# A nanobody against the YqcG toxin domain

The target, a toxin YqcG C-terminal domain-containing protein from Bacillota: MSVNAKGGSKGGTGVKKPYATSRPSYGKGQVEQVWENAKDPITGKVYDPSGVEITWDPTKPRNGQWDMGHIPGEKYSEMHQLYMDDVITKDEFLQWYRNPDNYRPELPSTNRNHKYE

The starting nanobody: QVQLVESGGGLVQAGGSLRLSCAASRRIFRSLTIAWFRQAPGKEREFVAKITTSRGETTYGDSVKGRFTISRDNAEYLVYLQMDSLKPEDTAVYYCAATFGFLRGTEASDFNYWGQGTQVTVSS

A model of the two together, with the target as the first chain:
């Protein structure tokens, strides 16, 4: 029981940078724009990187239907580290994270196994 | 801070060639899309070319396609603009510009960081 509020916790708690251990939310309309960007311009269909068609029922949760996969070379861990090291600002990090251009739809199996099919 | 430094501008006769260079900081270089824009006196800034440094994917403006080549040297943290078959119409201040990540667009407003520019003058 000693105090908990005074001087806060031990170092390494409480006062962390935003998103140190959690990802930001996506921006308004970002998911829909990623989907629209991925549509084949002739057929209107969306394909996983493996070539398998993805379908989306937007009346149901997106989770389980398809994932917001990062474009190769646009890794979250790398941009997050730049932010944590103060090489880029929070706003620069969020602008990158919320930019639909950095994503493509992927089947959950593709994304979770880091496969390219 | 992202800082971009252009070099290689100068005076050249029509039909000649120049190569421009854009240097970016080591830590961030592979996380950038880097572009060249140009601005002639009395005109709006025009997209010339862009490259994603991580993947090497390129896009060219219509007025330079077939004559200009953008490329990267990830070991030296440089992007080049090779300009061949130069015309007087190519006379402009050339700017290196950058933003983080992949970018579909080619508008100047899509790029967050800008160099100071280098003058290219093509004499007839």
């Amino acid at each position: 029981m000693s105090v908990n509020a005074k001087g806060g916790s031990k170092g390494g708690t409480g006062v962390k940078k935003p998103y140190a251990t959690s990802r930001p939310s996506y921006g308004k309309g970002q998911v829909e724009q990623v989907w629209e960007n991925a549509k084949d311009p002739i057929t209107g269909k969306v394909y996983d990187p493996s070539g398998v068609e993805i379908t989306w029922d937007p009346t149901k949760p997106r989770n389980g239907q398809w994932d917001m996969g990062h474009i190769p070379g646009e890794k979250y861990s790398e941009m997050h580290q730049l932010y944590m090291d103060d090489v880029i600002t929070k706003d620069e990090f969020l602008q990158w994270y919320r930019n639909p251009d950095n994503y493509r739809p992927e089947l959950p199996s593709t994304n979770r196994n880091h496969k390219y099919e | 801070q992202v800082q971009l430094v252009e070099s290689g501008g100068g005076l050249v006769q029509a039909g000649g060639s120049l190569r421009l260079s854009c240097a970016a900081s080591r830590r961030i270089f592979r996380s950038l899309t880097i572009a060249w824009f140009r601005q002639a006196p009395g005109k709006e800034r025009e997209f010339v070319a862009k490259i994603t440094t991580s993947r090497g994917e390129t896009t060219y403006g219509d007025s330079v396609k077939g004559r200009f080549t953008i490329s990267r040297d990830n070991a030296e943290y440089l992007v080049y603009l090779q300009m061949d078959s130069l015309k007087p119409e190519d006379t402009a201040v050339y700017y290196c510009a950058a933003t983080f990540g992949f970018l579909r667009g080619t508008e100047a407003s899509d790029f967050n960081y800008w160099g100071q520019g280098t003058q290219v003058t093509v004499s007839s």

The site combines target helices, carrying Met79, Glu92, Trp96 and Asp101, with loops carrying Glu74, Val87 and Ile88. The nanobody meets it through its CDR1 and CDR3 loops. Numbering is sequential along each chain, not by an antibody scheme, and mutations are always in the nanobody. All structures and outcomes here are computed, not measured.

## CDR1 and CDR3

Q: Ser31 in CDR1 grazes target Met79 and Leu82, and Leu103 in CDR3 grazes target Asp101. What do Ser31 to Lys and Leu103 to Val do together?

A: The candidate ranks better and becomes the running best. Lys31 packs against target Glu78, Met79 and Leu82 and forms a salt bridge with Glu78, while Val103 stays peripheral. The charge pairing plausibly helps, though neither mutation is tested alone.

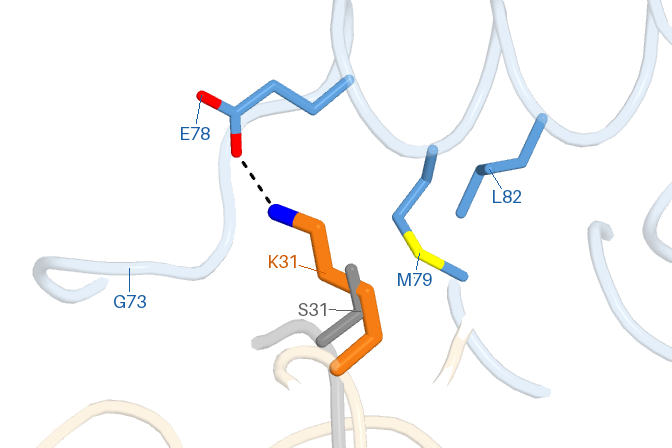
Ser31 to Lys near target Glu78, Met79 and Leu82, with the old side chain gray, the new one orange and target residues blue. Throughout, dashed lines are the polar contacts of just the one model drawn; the description keeps to bonds found in a majority of the models.

Q: Ile28 brushes target Val87 and Ile88, while Arg104 lies against target Asn37 and Asp101. How do Ile28 to Pro and Arg104 to Asn fare?

A: The predicted effect is negative. Pro28 rests on Val87, and Asn104 keeps Asp101 but loses Asn37. Either shorter reach or a stiffer CDR1 could be responsible.

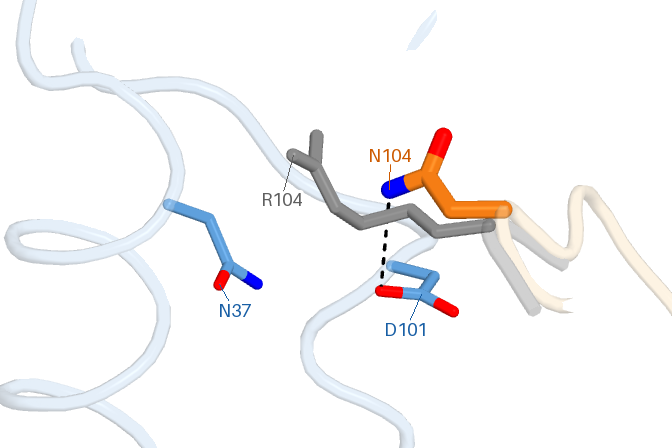
Arg104 to Asn beside target Asn37 and Asp101.

Q: Gly101 in CDR3 lightly touches target Glu74, Trp96 and Asn102. What happens with Gly101 to Leu?

A: It ranks far worse, and the model cannot place the nanobody reliably. There may be no room for a side chain here.

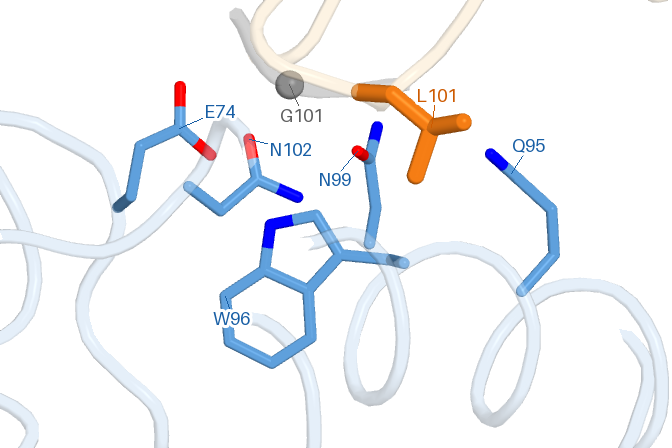
Gly101 to Leu, laid onto the earlier pose, near target Glu74, Trp96 and Asn102.

Q: Phe100 in CDR3 sits against target Met79, Ile88, Glu92 and Trp96. What about Phe100 to Asn?

A: Binding is predicted to be weaker. Asn100 keeps Met79 and Trp96 but loses Ile88 and Glu92. A small polar group probably covers this largely hydrophobic patch poorly.

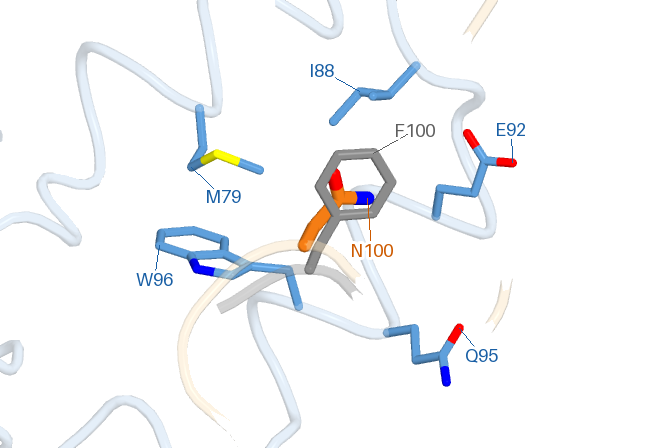
Phe100 to Asn among target Met79, Ile88, Glu92 and Trp96.

Q: Ile28 only skims target Val87 and Ile88. How does Ile28 to Trp compare?

A: By the model, it is much less likely to bind, and no dependable pose emerges. The large ring may crowd the target or disturb CDR1.

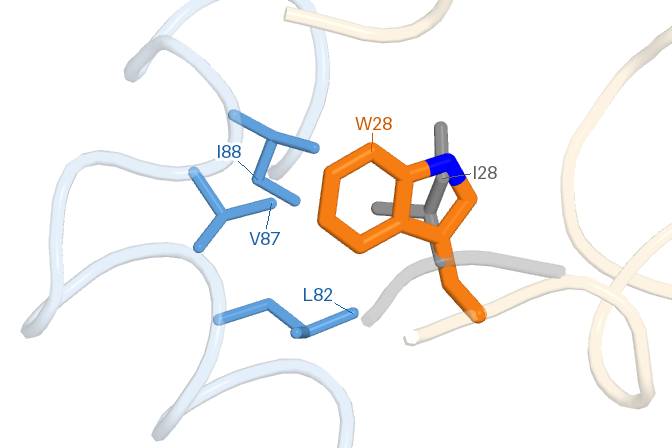
Ile28 to Trp near target Leu82, Val87 and Ile88.

## The middle of CDR3

Q: Back at Gly101, beside target Glu74, Trp96 and Asn102, what does Gly101 to Arg do?

A: The predicted effect is strongly negative. Arg101 reaches target Asn99, while the nanobody's Arg104 loses its packing and backbone hydrogen bond with target Asp101. The added bulk seems to displace the loop.

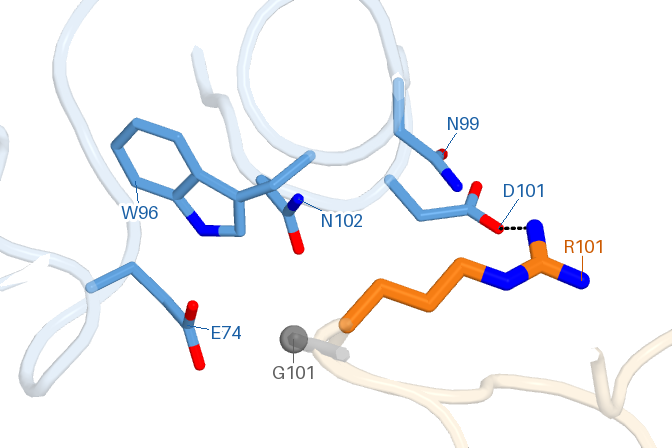
Gly101 to Arg near target Glu74, Trp96, Asn99, Asp101 and Asn102.

Q: And Gly101 to Ala, adding just a methyl group beside those same target residues?

A: This ranks worse. The pose shifts, and Ala101 only grazes Glu74. The nanobody's Phe100 leaves target Met79 and Trp96, and its Phe102 loses a backbone hydrogen bond to target Asn102. The loop may need glycine's small size or its backbone freedom.

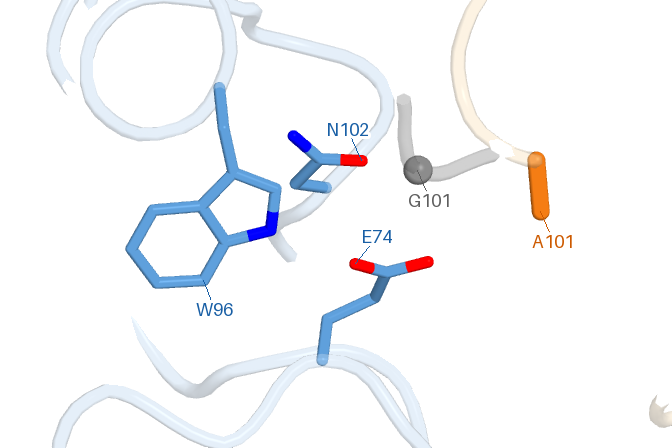
Gly101 to Ala near target Glu74, Trp96 and Asn102.

Q: Phe100 spans target Met79, Ile88, Glu92 and Trp96. What follows from Phe100 to Val?

A: The candidate is predicted to bind more weakly. Like asparagine, valine retains only Met79 and Trp96, suggesting that reach matters as well as hydrophobicity.

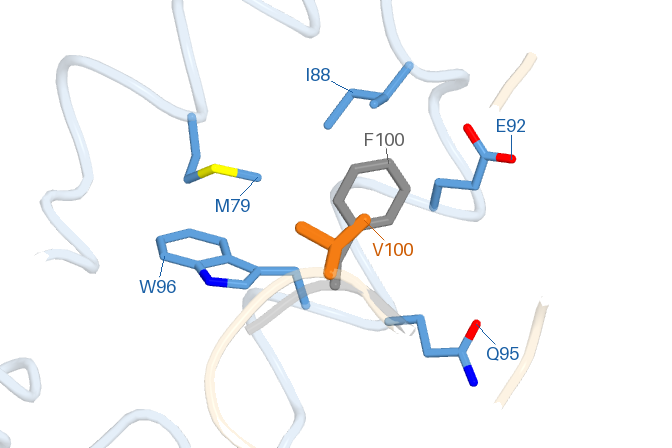
Phe100 to Val among target Met79, Ile88, Glu92 and Trp96.

Q: On that same patch, how does Phe100 to Arg fare?

A: It ranks far worse, with no trustworthy pose. Burying a charge among nonpolar side chains is probably costly, even with target Glu92 nearby.

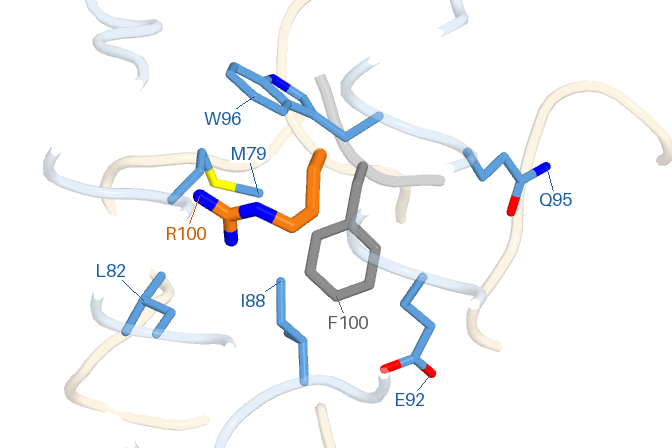
Phe100 to Arg among target Met79, Ile88, Glu92 and Trp96.

Q: Phe102 rests on target Asp101, and its backbone hydrogen-bonds to target Asn102. What does Phe102 to Tyr change?

A: Predicted binding is tighter, making this the running best. Tyr102 keeps both interactions. Elsewhere, nanobody Gln1 and Val2 gain backbone hydrogen bonds to target Val87 and Glu92 respectively, while nanobody Tyr113 loses its bond to Glu92. A hydroxyl may suit these polar surroundings, but no new contact of its own explains the gain.

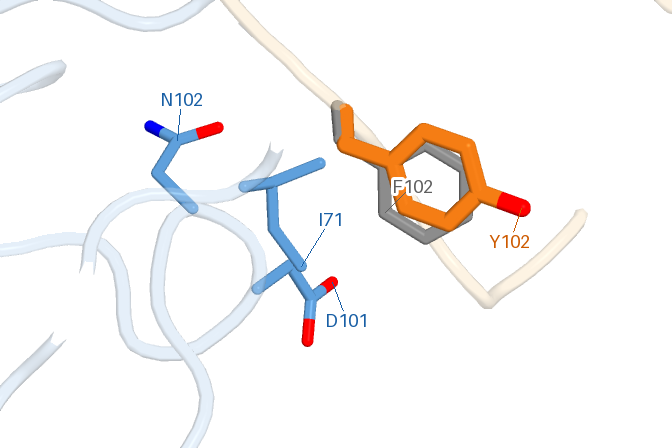
Phe102 to Tyr near target Ile71, Asp101 and Asn102.

Q: Phe100 still touches target Met79, Ile88, Glu92 and Trp96. What about Phe100 to Tyr?

A: By the model, this candidate is less likely to bind. Tyr100 loses Trp96, and nanobody Gln1 loses its bond to target Val87. The hydroxyl may keep the ring from seating fully.

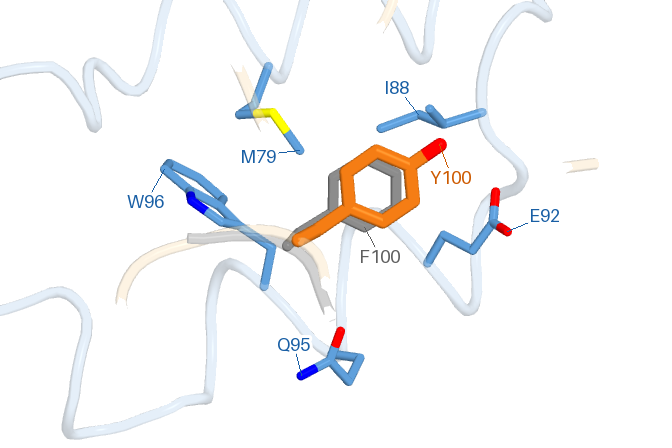
Phe100 to Tyr among target Met79, Ile88, Glu92 and Trp96.

## Across both loops

Q: Arg27 in CDR1 contacts target Leu82 and Val87 and forms a salt bridge with target Asp85. Asn112 in CDR3 hydrogen-bonds to target Gln95. What do Arg27 to His and Asn112 to His do?

A: The ranking is about the same, so the running best stands. His27 keeps only Val87, and His112 touches Gln95 without the hydrogen bond. The backbone of nanobody Phe100 gains a bond to Gln95, perhaps offsetting the losses.

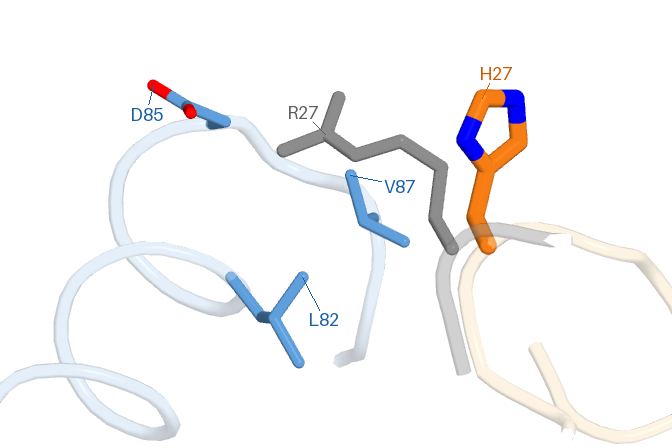
Arg27 to His near target Leu82, Asp85 and Val87.

Q: Val103 makes glancing contact with target Asp101. How does Val103 to Asn compare?

A: It ranks worse. Asn103 is equally peripheral, yet nanobody Gln1, Val2 and Asn112 lose hydrogen bonds to the target. Local contacts do not explain this, but loop shape might.

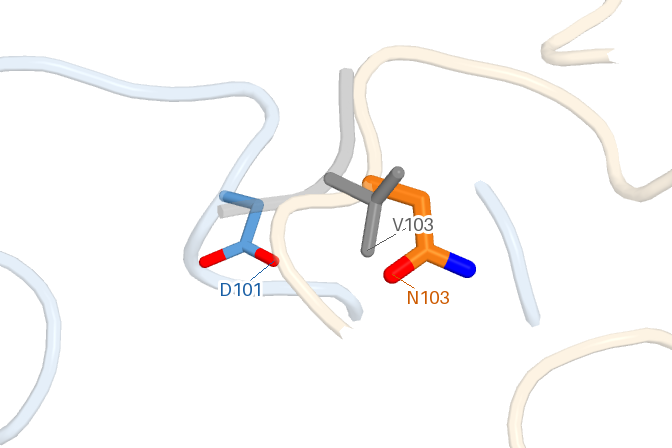
Val103 to Asn beside target Asp101.

Q: Thr33 in CDR1 has no lasting contact with the target. What comes of Thr33 to Ser?

A: The predicted effect is positive, and the mutation joins the running best. Ser33 also stays clear of the target, but nanobody Tyr102 now packs against target Ile71, and the backbone of nanobody Phe100 bonds to target Gln95. Removing a methyl group may let CDR3 settle.

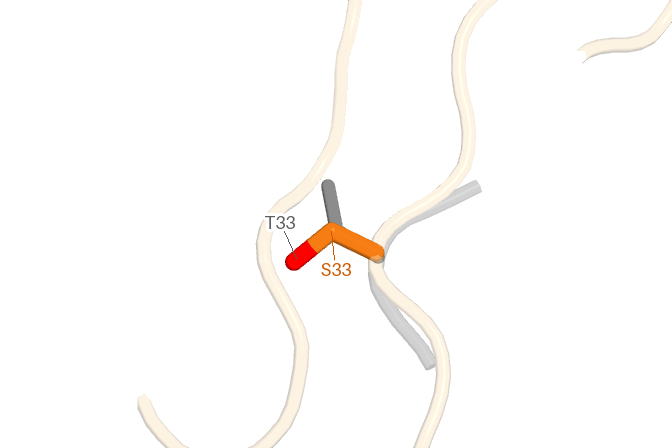
Thr33 to Ser, with no target residue close enough to draw.

Q: Phe100 covers target Met79, Ile88, Glu92 and Trp96, while Gly101 brushes target Glu74, Trp96 and Asn102. What about Phe100 to Leu with Gly101 to Ser?

A: Predicted binding is much weaker. Ser101 hydrogen-bonds to Glu74, but the pose shifts and Leu100 loses both Trp96 and the backbone bond to target Gln95. Either mutation could be responsible, given the earlier candidates.

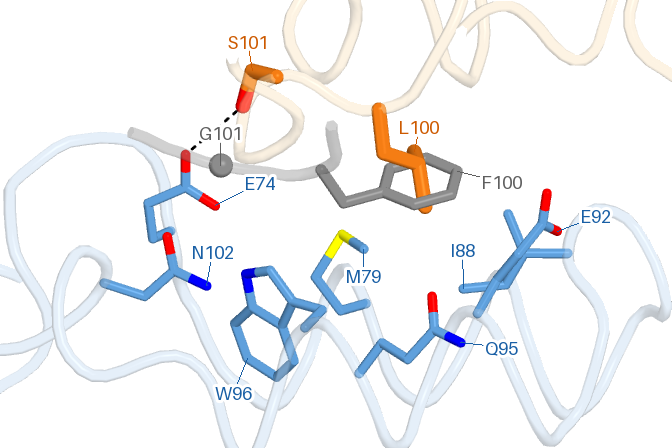
Phe100 to Leu and Gly101 to Ser near target Glu74, Met79, Ile88, Glu92 and Trp96.

## The whole interface

The best design carries Ser31 to Lys, Thr33 to Ser, Phe102 to Tyr and Leu103 to Val. It ranks far better than the start, with a confidently predicted interface.

Its sequence: QVQLVESGGGLVQAGGSLRLSCAASRRIFRKLSIAWFRQAPGKEREFVAKITTSRGETTYGDSVKGRFTISRDNAEYLVYLQMDSLKPEDTAVYYCAATFGYVRGTEASDFNYWGQGTQVTVSS

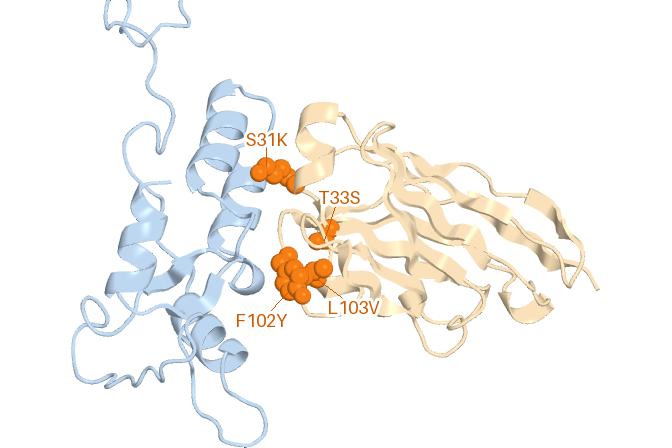
The final complex, with the target pale blue, the nanobody pale orange and side chains that differ from the start as orange spheres.

The predictions favor a CDR3 built around phenylalanine at 100, covering target Met79, Ile88, Glu92 and Trp96, followed by glycine at 101 and tyrosine at 102 against target Ile71 and Asp101. Valine beats asparagine at 103, and serine beats threonine at 33, both probably indirectly.

Around this core, nanobody Lys31 and Arg27 pair with target Glu78 and Asp85, although the latter bridge appears replaceable. Nanobody Arg104 reaches target Asn37 and Asp101, and its Asn112 and Tyr113 meet target Gln95. The predictions argue against adding a side chain at 101, putting a smaller, more polar or charged residue at 100, or placing tryptophan at 28.